The binder covers a largely acidic stretch of its target, a DNA primase/nucleoside triphosphatase C-terminal domain-containing protein. Aspartates and glutamates lie among small hydrophobic patches on helices and short strands, next to the tail of the chain.

Target sequence: MEWQKQGLNPPKIVLDQVAAYKTSMDSVSQFVDQECEIDTDAKFGASKLYEEYRGWCQAMGNKPQSTTSFKRSLEKLPGVYQNRASSGMQWHGIRPALG

The starting design is an antibody Fv: VH: EVQLVQSGAEVKKPGASVKVSCKASGYSITSRPFHWVRQAPGQGLEWIGGIYINLGETKYRQKFQGRVTMTADTSTSTVYMELSSLRSEDTAVYYCARRLPPSPANAERRRTYVWGQGTLVTVSS VL: DVQVTQSPSSLSASVGDRVTITCRSSQSVRNIFGRNWLSWYLHKPGKAPQLLIYEASKRLSGVPDRFSGSGSGTDFTLTISSLQPEDFATYYCMQRFYSPFTFGQGTKVEIK

The predicted pose of the binder on its target:
């Protein structure tokens, strides 16, 4: 259903679908979708994950978001959070996929 | 084009080791993980493990833990799988595989694997 | 590890038959964006596995349209609408949503 059939003020459901679509198209969401595994047992170094994202952006021709924006985007994912470890900050719930 | 060329067939005795090579061309061996998969005669495909060279990370299927080692030589663009303490049930065709590189030009190919031609390893007394 | 189970293990069919192969994963292979990380391969002896279907239902360019995939989450189907002589092979589903990625045990399609 095209939102233009509903005039200039589309219903909230259509606006939510547009917002979700735009979120799924951003470079962080694409990186997670294409390059990451979400798993409650996963742990991965925070700076290393950002470097993987930057490298992926370079390969795809995307400009990477800042580390702050990257963190905020990942924190929206269910079960994905950071904790401090002796080796530095770590992400929990996410890691680069092997497959 | 991305290509994976494996070393030739090998015949080994039980208890020996085998080291299969997989030479990559088309893009850097550090930019994507490599995987090793085997098929024993009359059996299905079985994932052995993978190596992500940039991260220094390997992961092996539990049944191979302690017997398999995956390494790389970036100067020759070659990845290796070594399987030790060979048994007759390790007789199989061994394949290397890797995902196509990230590229804006071909989204469907970014989600597919390129496979080597396979290497027959025969373990017999 | 995520178990992936195919049915049947083998079947006999004639040229022109409709063939259906099912694949069940012990856990959902659908990511948070709705993508199903389930692929179908064709494998013939002495050859590398050949991709037919990716993301459960997307046919790789160059694969004949008699091959189709369907399903979501845990249950998936490969259909060959009219079997051809070159289609006698072993078919595998594979999940790559979880590490390690895993294959079904295979379905051997034999000439009747």

Binder residues are marked VH or VL and numbered sequentially along each chain; unmarked residues are the target's. All structures and outcomes here are computed, with no experiment behind them. Each round tests swaps on the incumbent, the best design so far.

## Round 1

VH Y52 hydrogen-bonds to E52 and rests on L98, while VH L55 lies against F44, E52 and P96. What does VH Y52N/L55I do?

Result: Predicted binding is reduced, and the starting design stays. Asparagine keeps the E52 bond but loses L98, isoleucine loses P96, and the salt bridge from VH E57 to R95 disappears. New contacts with the tail apparently fail to compensate.

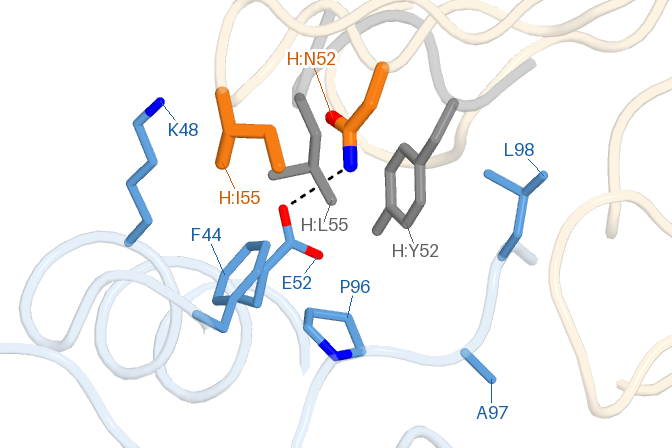
VH Y52N/L55I near F44, E52, P96 and L98, with old side chains gray, new ones orange and target residues blue. Dashes in these pictures mark polar contacts in a single prediction; the discussion ignores those that don't recur across predictions.

## Round 2

VH P33 and VH Y52 both touch L98, and the tyrosine also bonds to E52. How does VH P33F/Y52H fare?

Result: The pair is computed to be unfavorable and is dropped. No reliable pose emerges, so contacts cannot explain the loss. Phenylalanine may be too bulky for the proline's place.

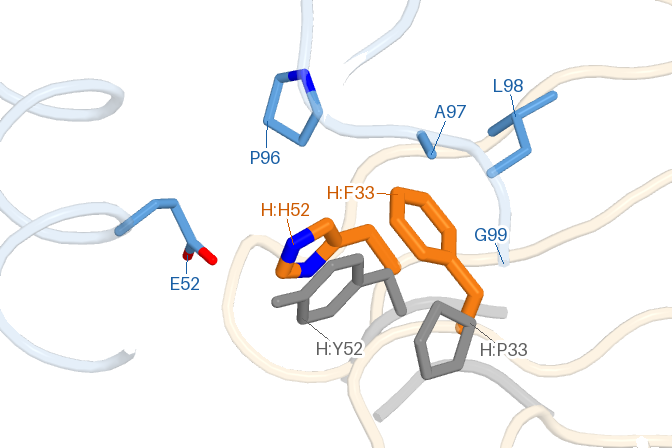
VH P33F/Y52H near E52, L98 and G99.

## Round 3

VL R35 forms a salt bridge with D33, while VH Y52 spans E52 and L98. What follows from VH Y52V/VL R35N?

Result: These swaps are predicted to impair binding and are left behind. The pose is uncertain, but valine cannot supply tyrosine's hydrogen bond and asparagine has no charge to pair with D33. Either could matter.

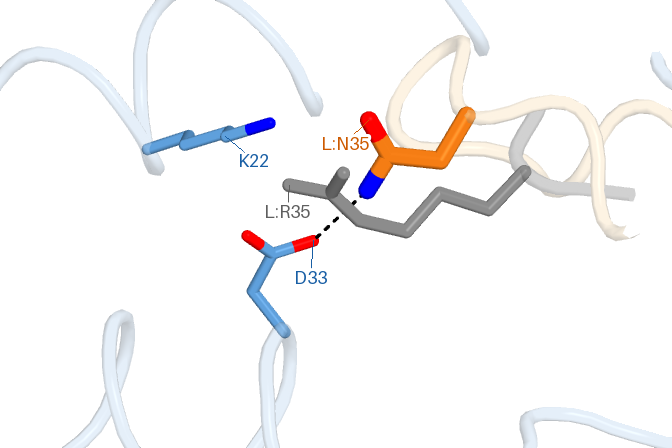
VL R35N beside K22 and D33.

## Round 4

VH N54 has no steady partner on the target. VL R96 lies against G99 and hydrogen-bonds to its backbone. What happens with VH N54R/VL R96N?

Result: Predicted binding is improved, and both swaps enter the incumbent. VH R54 forms a salt bridge with E52, VL N96 only grazes G99, and VH R111 gains backbone bonds to Q34 and C36. The new charge pair is a plausible contributor, but the gain cannot be assigned to either swap.

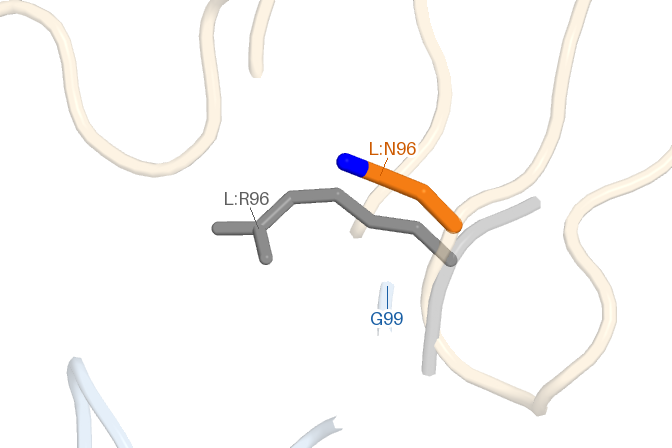
VL R96N beside G99.

## Round 5

VL N96 sits at the edge of contact with G99. Does the larger side chain of VL N96H make a difference?

Result: Predicted binding is essentially unchanged, so asparagine stays. Histidine also just brushes G99, which suggests that neither side chain contributes much here.

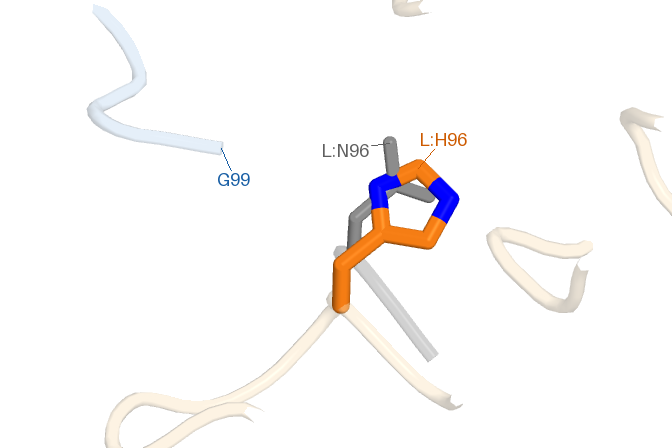
VL N96H beside G99.

## Round 6

VH S103 skims A59 and M60, and the ring of VL F33 covers V32 and D33. What is the effect of VH S103Y/VL F33S?

Result: The pair is expected to reduce affinity sharply, and the incumbent stands. There is no dependable pose to inspect. Serine may leave a hydrophobic patch uncovered, tyrosine may crowd its loop, or both.

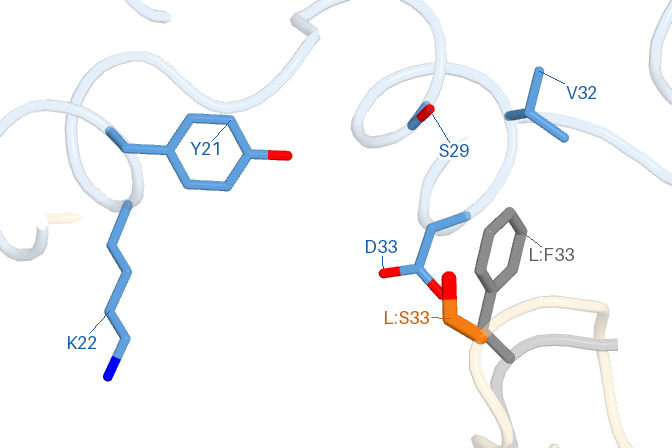
VL F33S near S29, V32 and D33.

## Round 7

VH Y113 hydrogen-bonds to the backbone of G99. How does the interface respond to VH Y113D?

Result: This single swap is computed to be strongly unfavorable and is discarded. Aspartate finds no steady partner, the pose shifts, and VH Y52 loses L98 while VH R111 loses C36. A short, negative side chain probably lacks the reach of tyrosine and suits this acidic surface poorly.

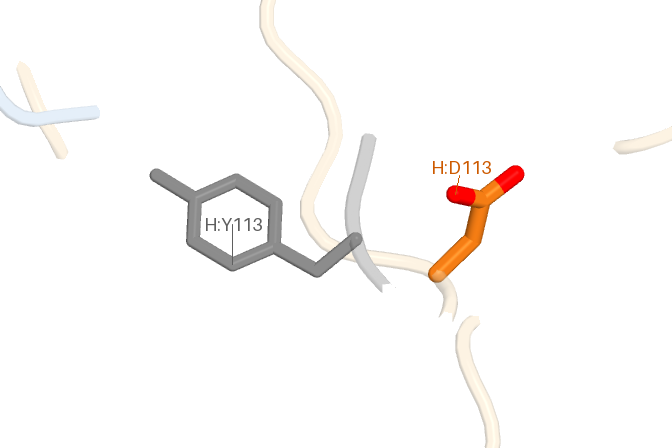
VH Y113D, with the old binder laid onto the new pose and no target residue close enough to draw.

## Round 8

VL S99 rests against L98. What does the extra methyl group of VL S99T bring?

Result: The swap is computed to be about neutral, and serine remains. Threonine keeps the L98 contact. More packing around the tail may be offset by VH P102 losing W56 and M60.

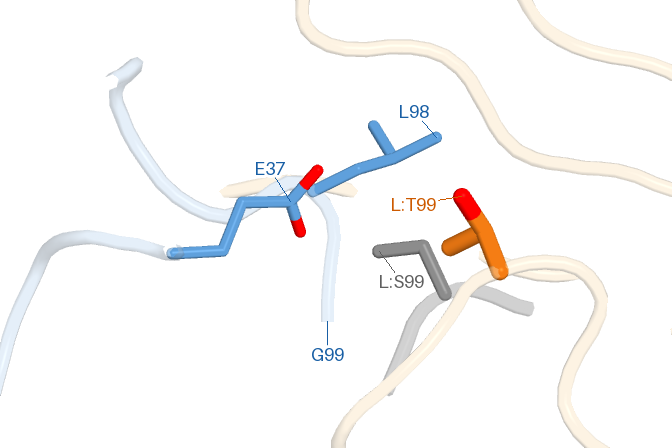
VL S99T near E37, L98 and G99.

## Round 9

VH R99 forms a salt bridge with E35 and bonds to the G99 backbone; VH S103 lightly meets A59 and M60. Where does VH R99S/S103W lead?

Result: Predicted binding is greatly reduced, and neither swap is kept. Serine makes no steady contact, tryptophan scarcely reaches A59, and VH P102 comes away from W56, A59 and M60. Both the missing charge pair and the added bulk are plausible causes.

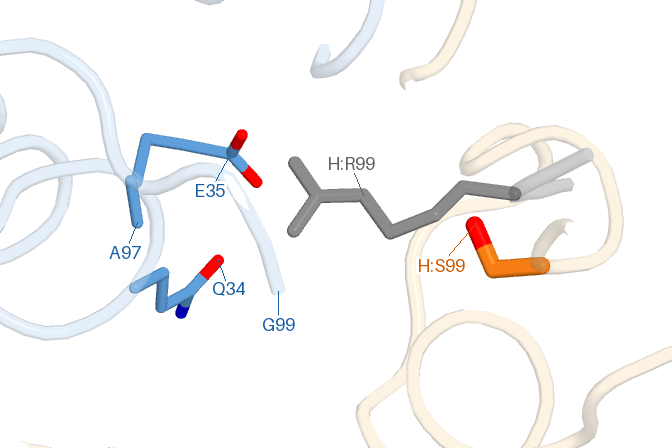
VH R99S near Q34, E35, A97 and G99.

## Round 10

VH R109 has no steady target contact, and VL F101 only grazes G99. What comes of two leucines, VH R109L/VL F101L?

Result: Together they are expected to enhance affinity, and both are carried forward. VL L101 settles against G99, while VH L109 remains without a partner. Leucine may fit the tail better than a flat ring, though an indirect effect of the VH swap is also possible.

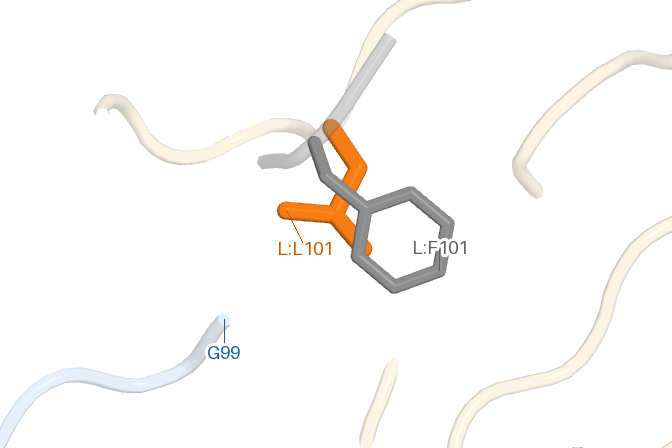
VL F101L beside G99, with the old binder laid onto the new pose.

## Round 11

VH R111 hydrogen-bonds to the backbones of Q34 and C36, whereas VH E108 holds nothing steadily. What does VH E108G/R111G change?

Result: Predicted binding stays about level, and the incumbent is retained. Neither glycine engages the target, but in a shifted pose VH R99 bonds to Q34 and VH R110 to C36. These other arginines seem to take over the job.

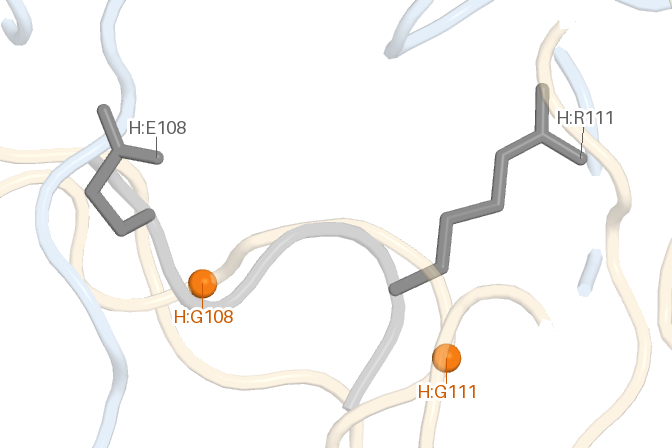
VH E108G/R111G, with the old binder laid onto the new pose and no target residue near enough to show.

## Round 12

VH P102 lies on A59 and M60, and VL R35 pairs its charge with D33. How does VH P102V/VL R35Y compare?

Result: The combination is predicted to impair binding and is set aside. Valine touches W56, A59 and M60, and tyrosine hydrogen-bonds to D33. Losing the original salt bridge or proline's rigidity may be the cost, even though VH R110 now pairs with D33.

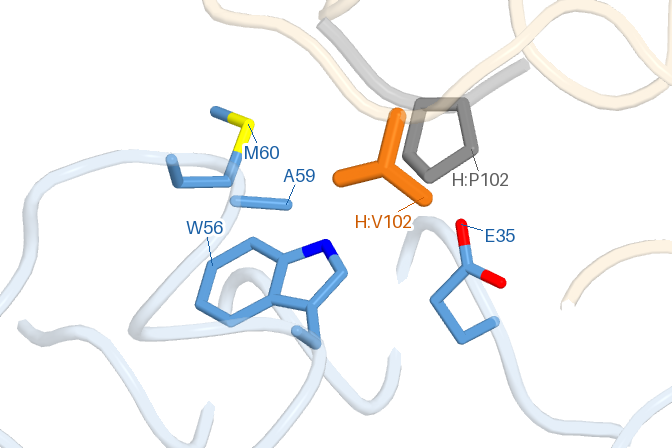
VH P102V near E35, W56, A59 and M60.

## Round 13

VH L55 sits against F44, E52 and P96, while VL S61 has no steady partner. What should we expect of VH L55M/VL S61W?

Result: Expected affinity hardly moves, and neither swap is adopted. Methionine keeps F44 and P96, and in a shifted pose tryptophan reaches Q6 and P11. A wider footprint, it seems, need not be a better one.

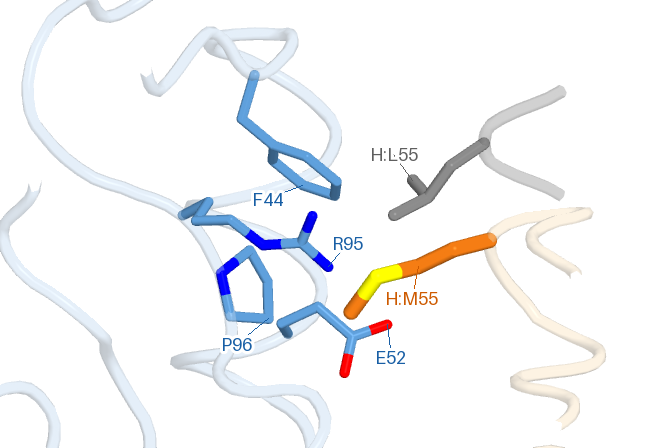
VH L55M near F44, E52, R95 and P96.

## Round 14

VH L55 again covers F44, E52 and P96, and VH E108 lacks a steady contact. What about VH L55K/E108Y?

Result: The pair is computed to be unfavorable, so the incumbent holds. Lysine retains only a faint contact with F44, while tyrosine meets P10, V14 and V18 as the pose shifts. The charged side chain probably suits the hydrophobic patch poorly, although the shift itself may also count.

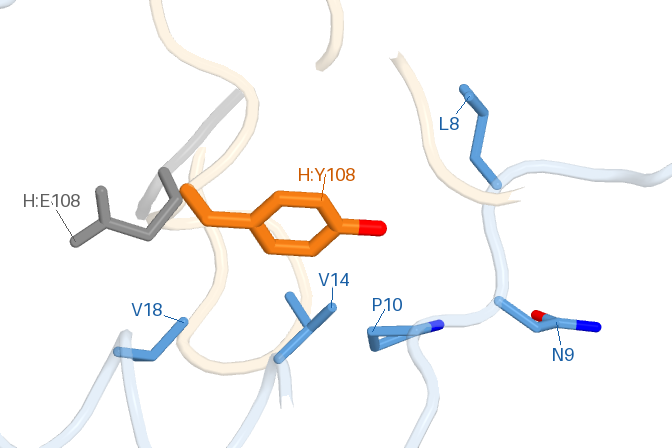
VH E108Y near P10, V14 and V18, with the old binder laid onto the new pose.

## Round 15

VH R54 forms a salt bridge with E52. What happens when VH R54N restores the starting residue?

Result: Predicted binding is about the same, and arginine stays. Asparagine hydrogen-bonds to E52, so a neutral partner appears sufficient. This cautions against crediting the gain in round 4 to the salt bridge alone.

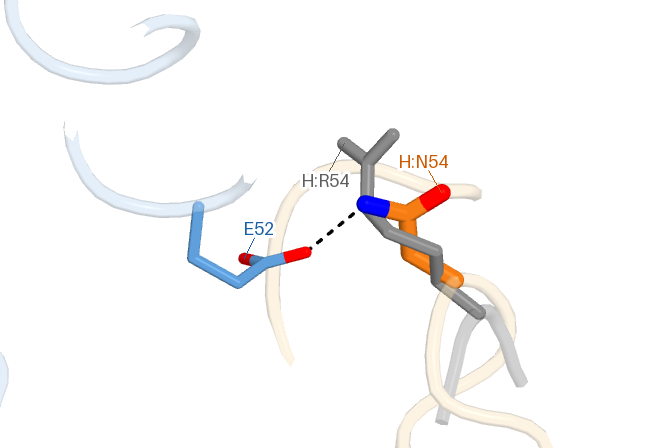
VH R54N beside E52.

## Round 16

VL F33 now contacts M25, S29, V32 and D33, and VH S103 still skims A59 and M60. How does VH S103Y/VL F33I turn out?

Result: It is predicted to impair binding severely and is rejected. The pose shifts, isoleucine loses S29 and V32, and tyrosine makes no firmer contact than serine. Round 6 also combined VH S103Y with loss of this ring, so the two possible causes remain entangled.

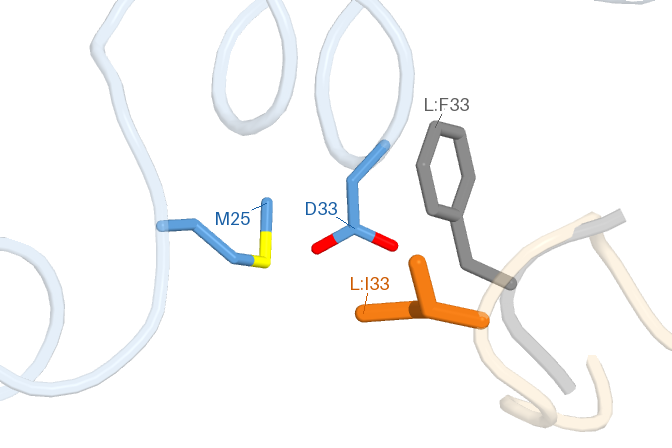
VL F33I near M25 and D33, with the old binder laid onto the new pose.

## Round 17

VL Y98, in the third light-chain loop, has no steady contact with the target. Does VL Y98I matter?

Result: The swap is computed to be favorable and joins the incumbent. Isoleucine lies against E37 and D39, VL W37 gains Q34, and VH R111 gains G99. The compact branched side chain probably fits against the carbon portions of these acidic residues, letting its neighbors settle closer.

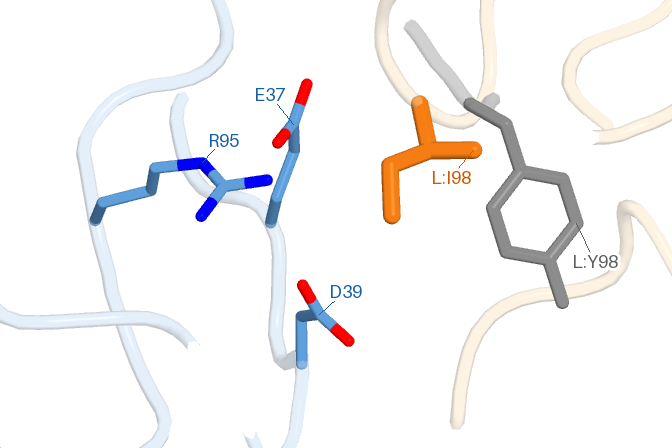
VL Y98I near E37, D39 and R95.

## Round 18

VH P104 rests on M60. What does VH P104L do there?

Result: Predicted binding is effectively unchanged, and proline is kept. Leucine only brushes A59 and M60, while VH E57 gains a salt bridge with R95. The two effects may cancel.

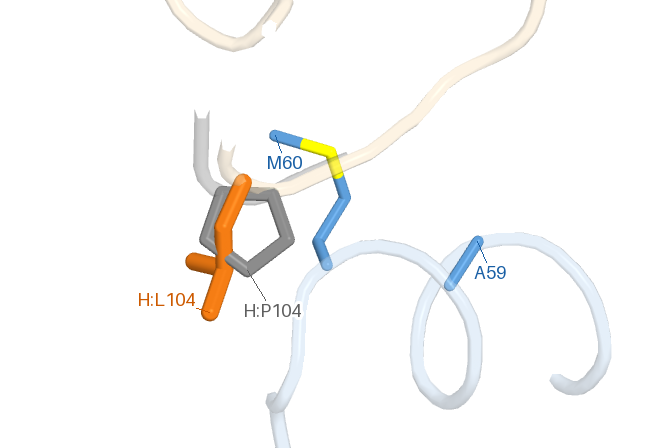
VH P104L near A59 and M60.

## What the predictions favor

The best design of the series is that of round 17, carrying VH N54R/R109L and VL R96N/Y98I/F101L. Its predicted binding is far better than that of the start, and its interface is modelled with confidence.

Final sequence: VH: EVQLVQSGAEVKKPGASVKVSCKASGYSITSRPFHWVRQAPGQGLEWIGGIYIRLGETKYRQKFQGRVTMTADTSTSTVYMELSSLRSEDTAVYYCARRLPPSPANAELRRTYVWGQGTLVTVSS VL: DVQVTQSPSSLSASVGDRVTITCRSSQSVRNIFGRNWLSWYLHKPGKAPQLLIYEASKRLSGVPDRFSGSGSGTDFTLTISSLQPEDFATYYCMQNFISPLTFGQGTKVEIK

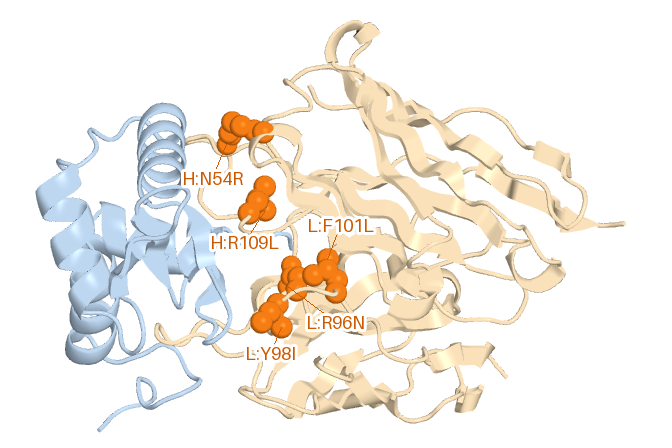
The final complex, with the target pale blue, the binder pale orange and side chains that differ from the start as orange spheres.

The predictions favor positive or hydrogen-bonding partners for the acidic residues. VH R32 and VH R99 pair with E35, VL N31 and VL R35 engage D33, and VH Y52 and VH R54 meet E52, though asparagine does about as well at VH 54.

They also favor closely fitting nonpolar side chains: VH L55 on F44 and P96, VH P102 on W56, A59 and M60, VL F33 around V32, and VL I98 against E37 and D39. At the tail, VH P33, VH H35 and VH W47 surround L98, while VH R99, VH Y113 and VL L101 meet G99, with a neutral residue at VL 96.

The clearest evidence, from single swaps, supports isoleucine over tyrosine at VL 98 and tyrosine over aspartate at VH 113. Paired swaps argue less directly against replacing VH Y52, VH R99, VL F33 or VL R35, against lysine at VH 55, and against a large aromatic at VH 103. Variants that reach toward the target's N-terminal region bring no predicted gain.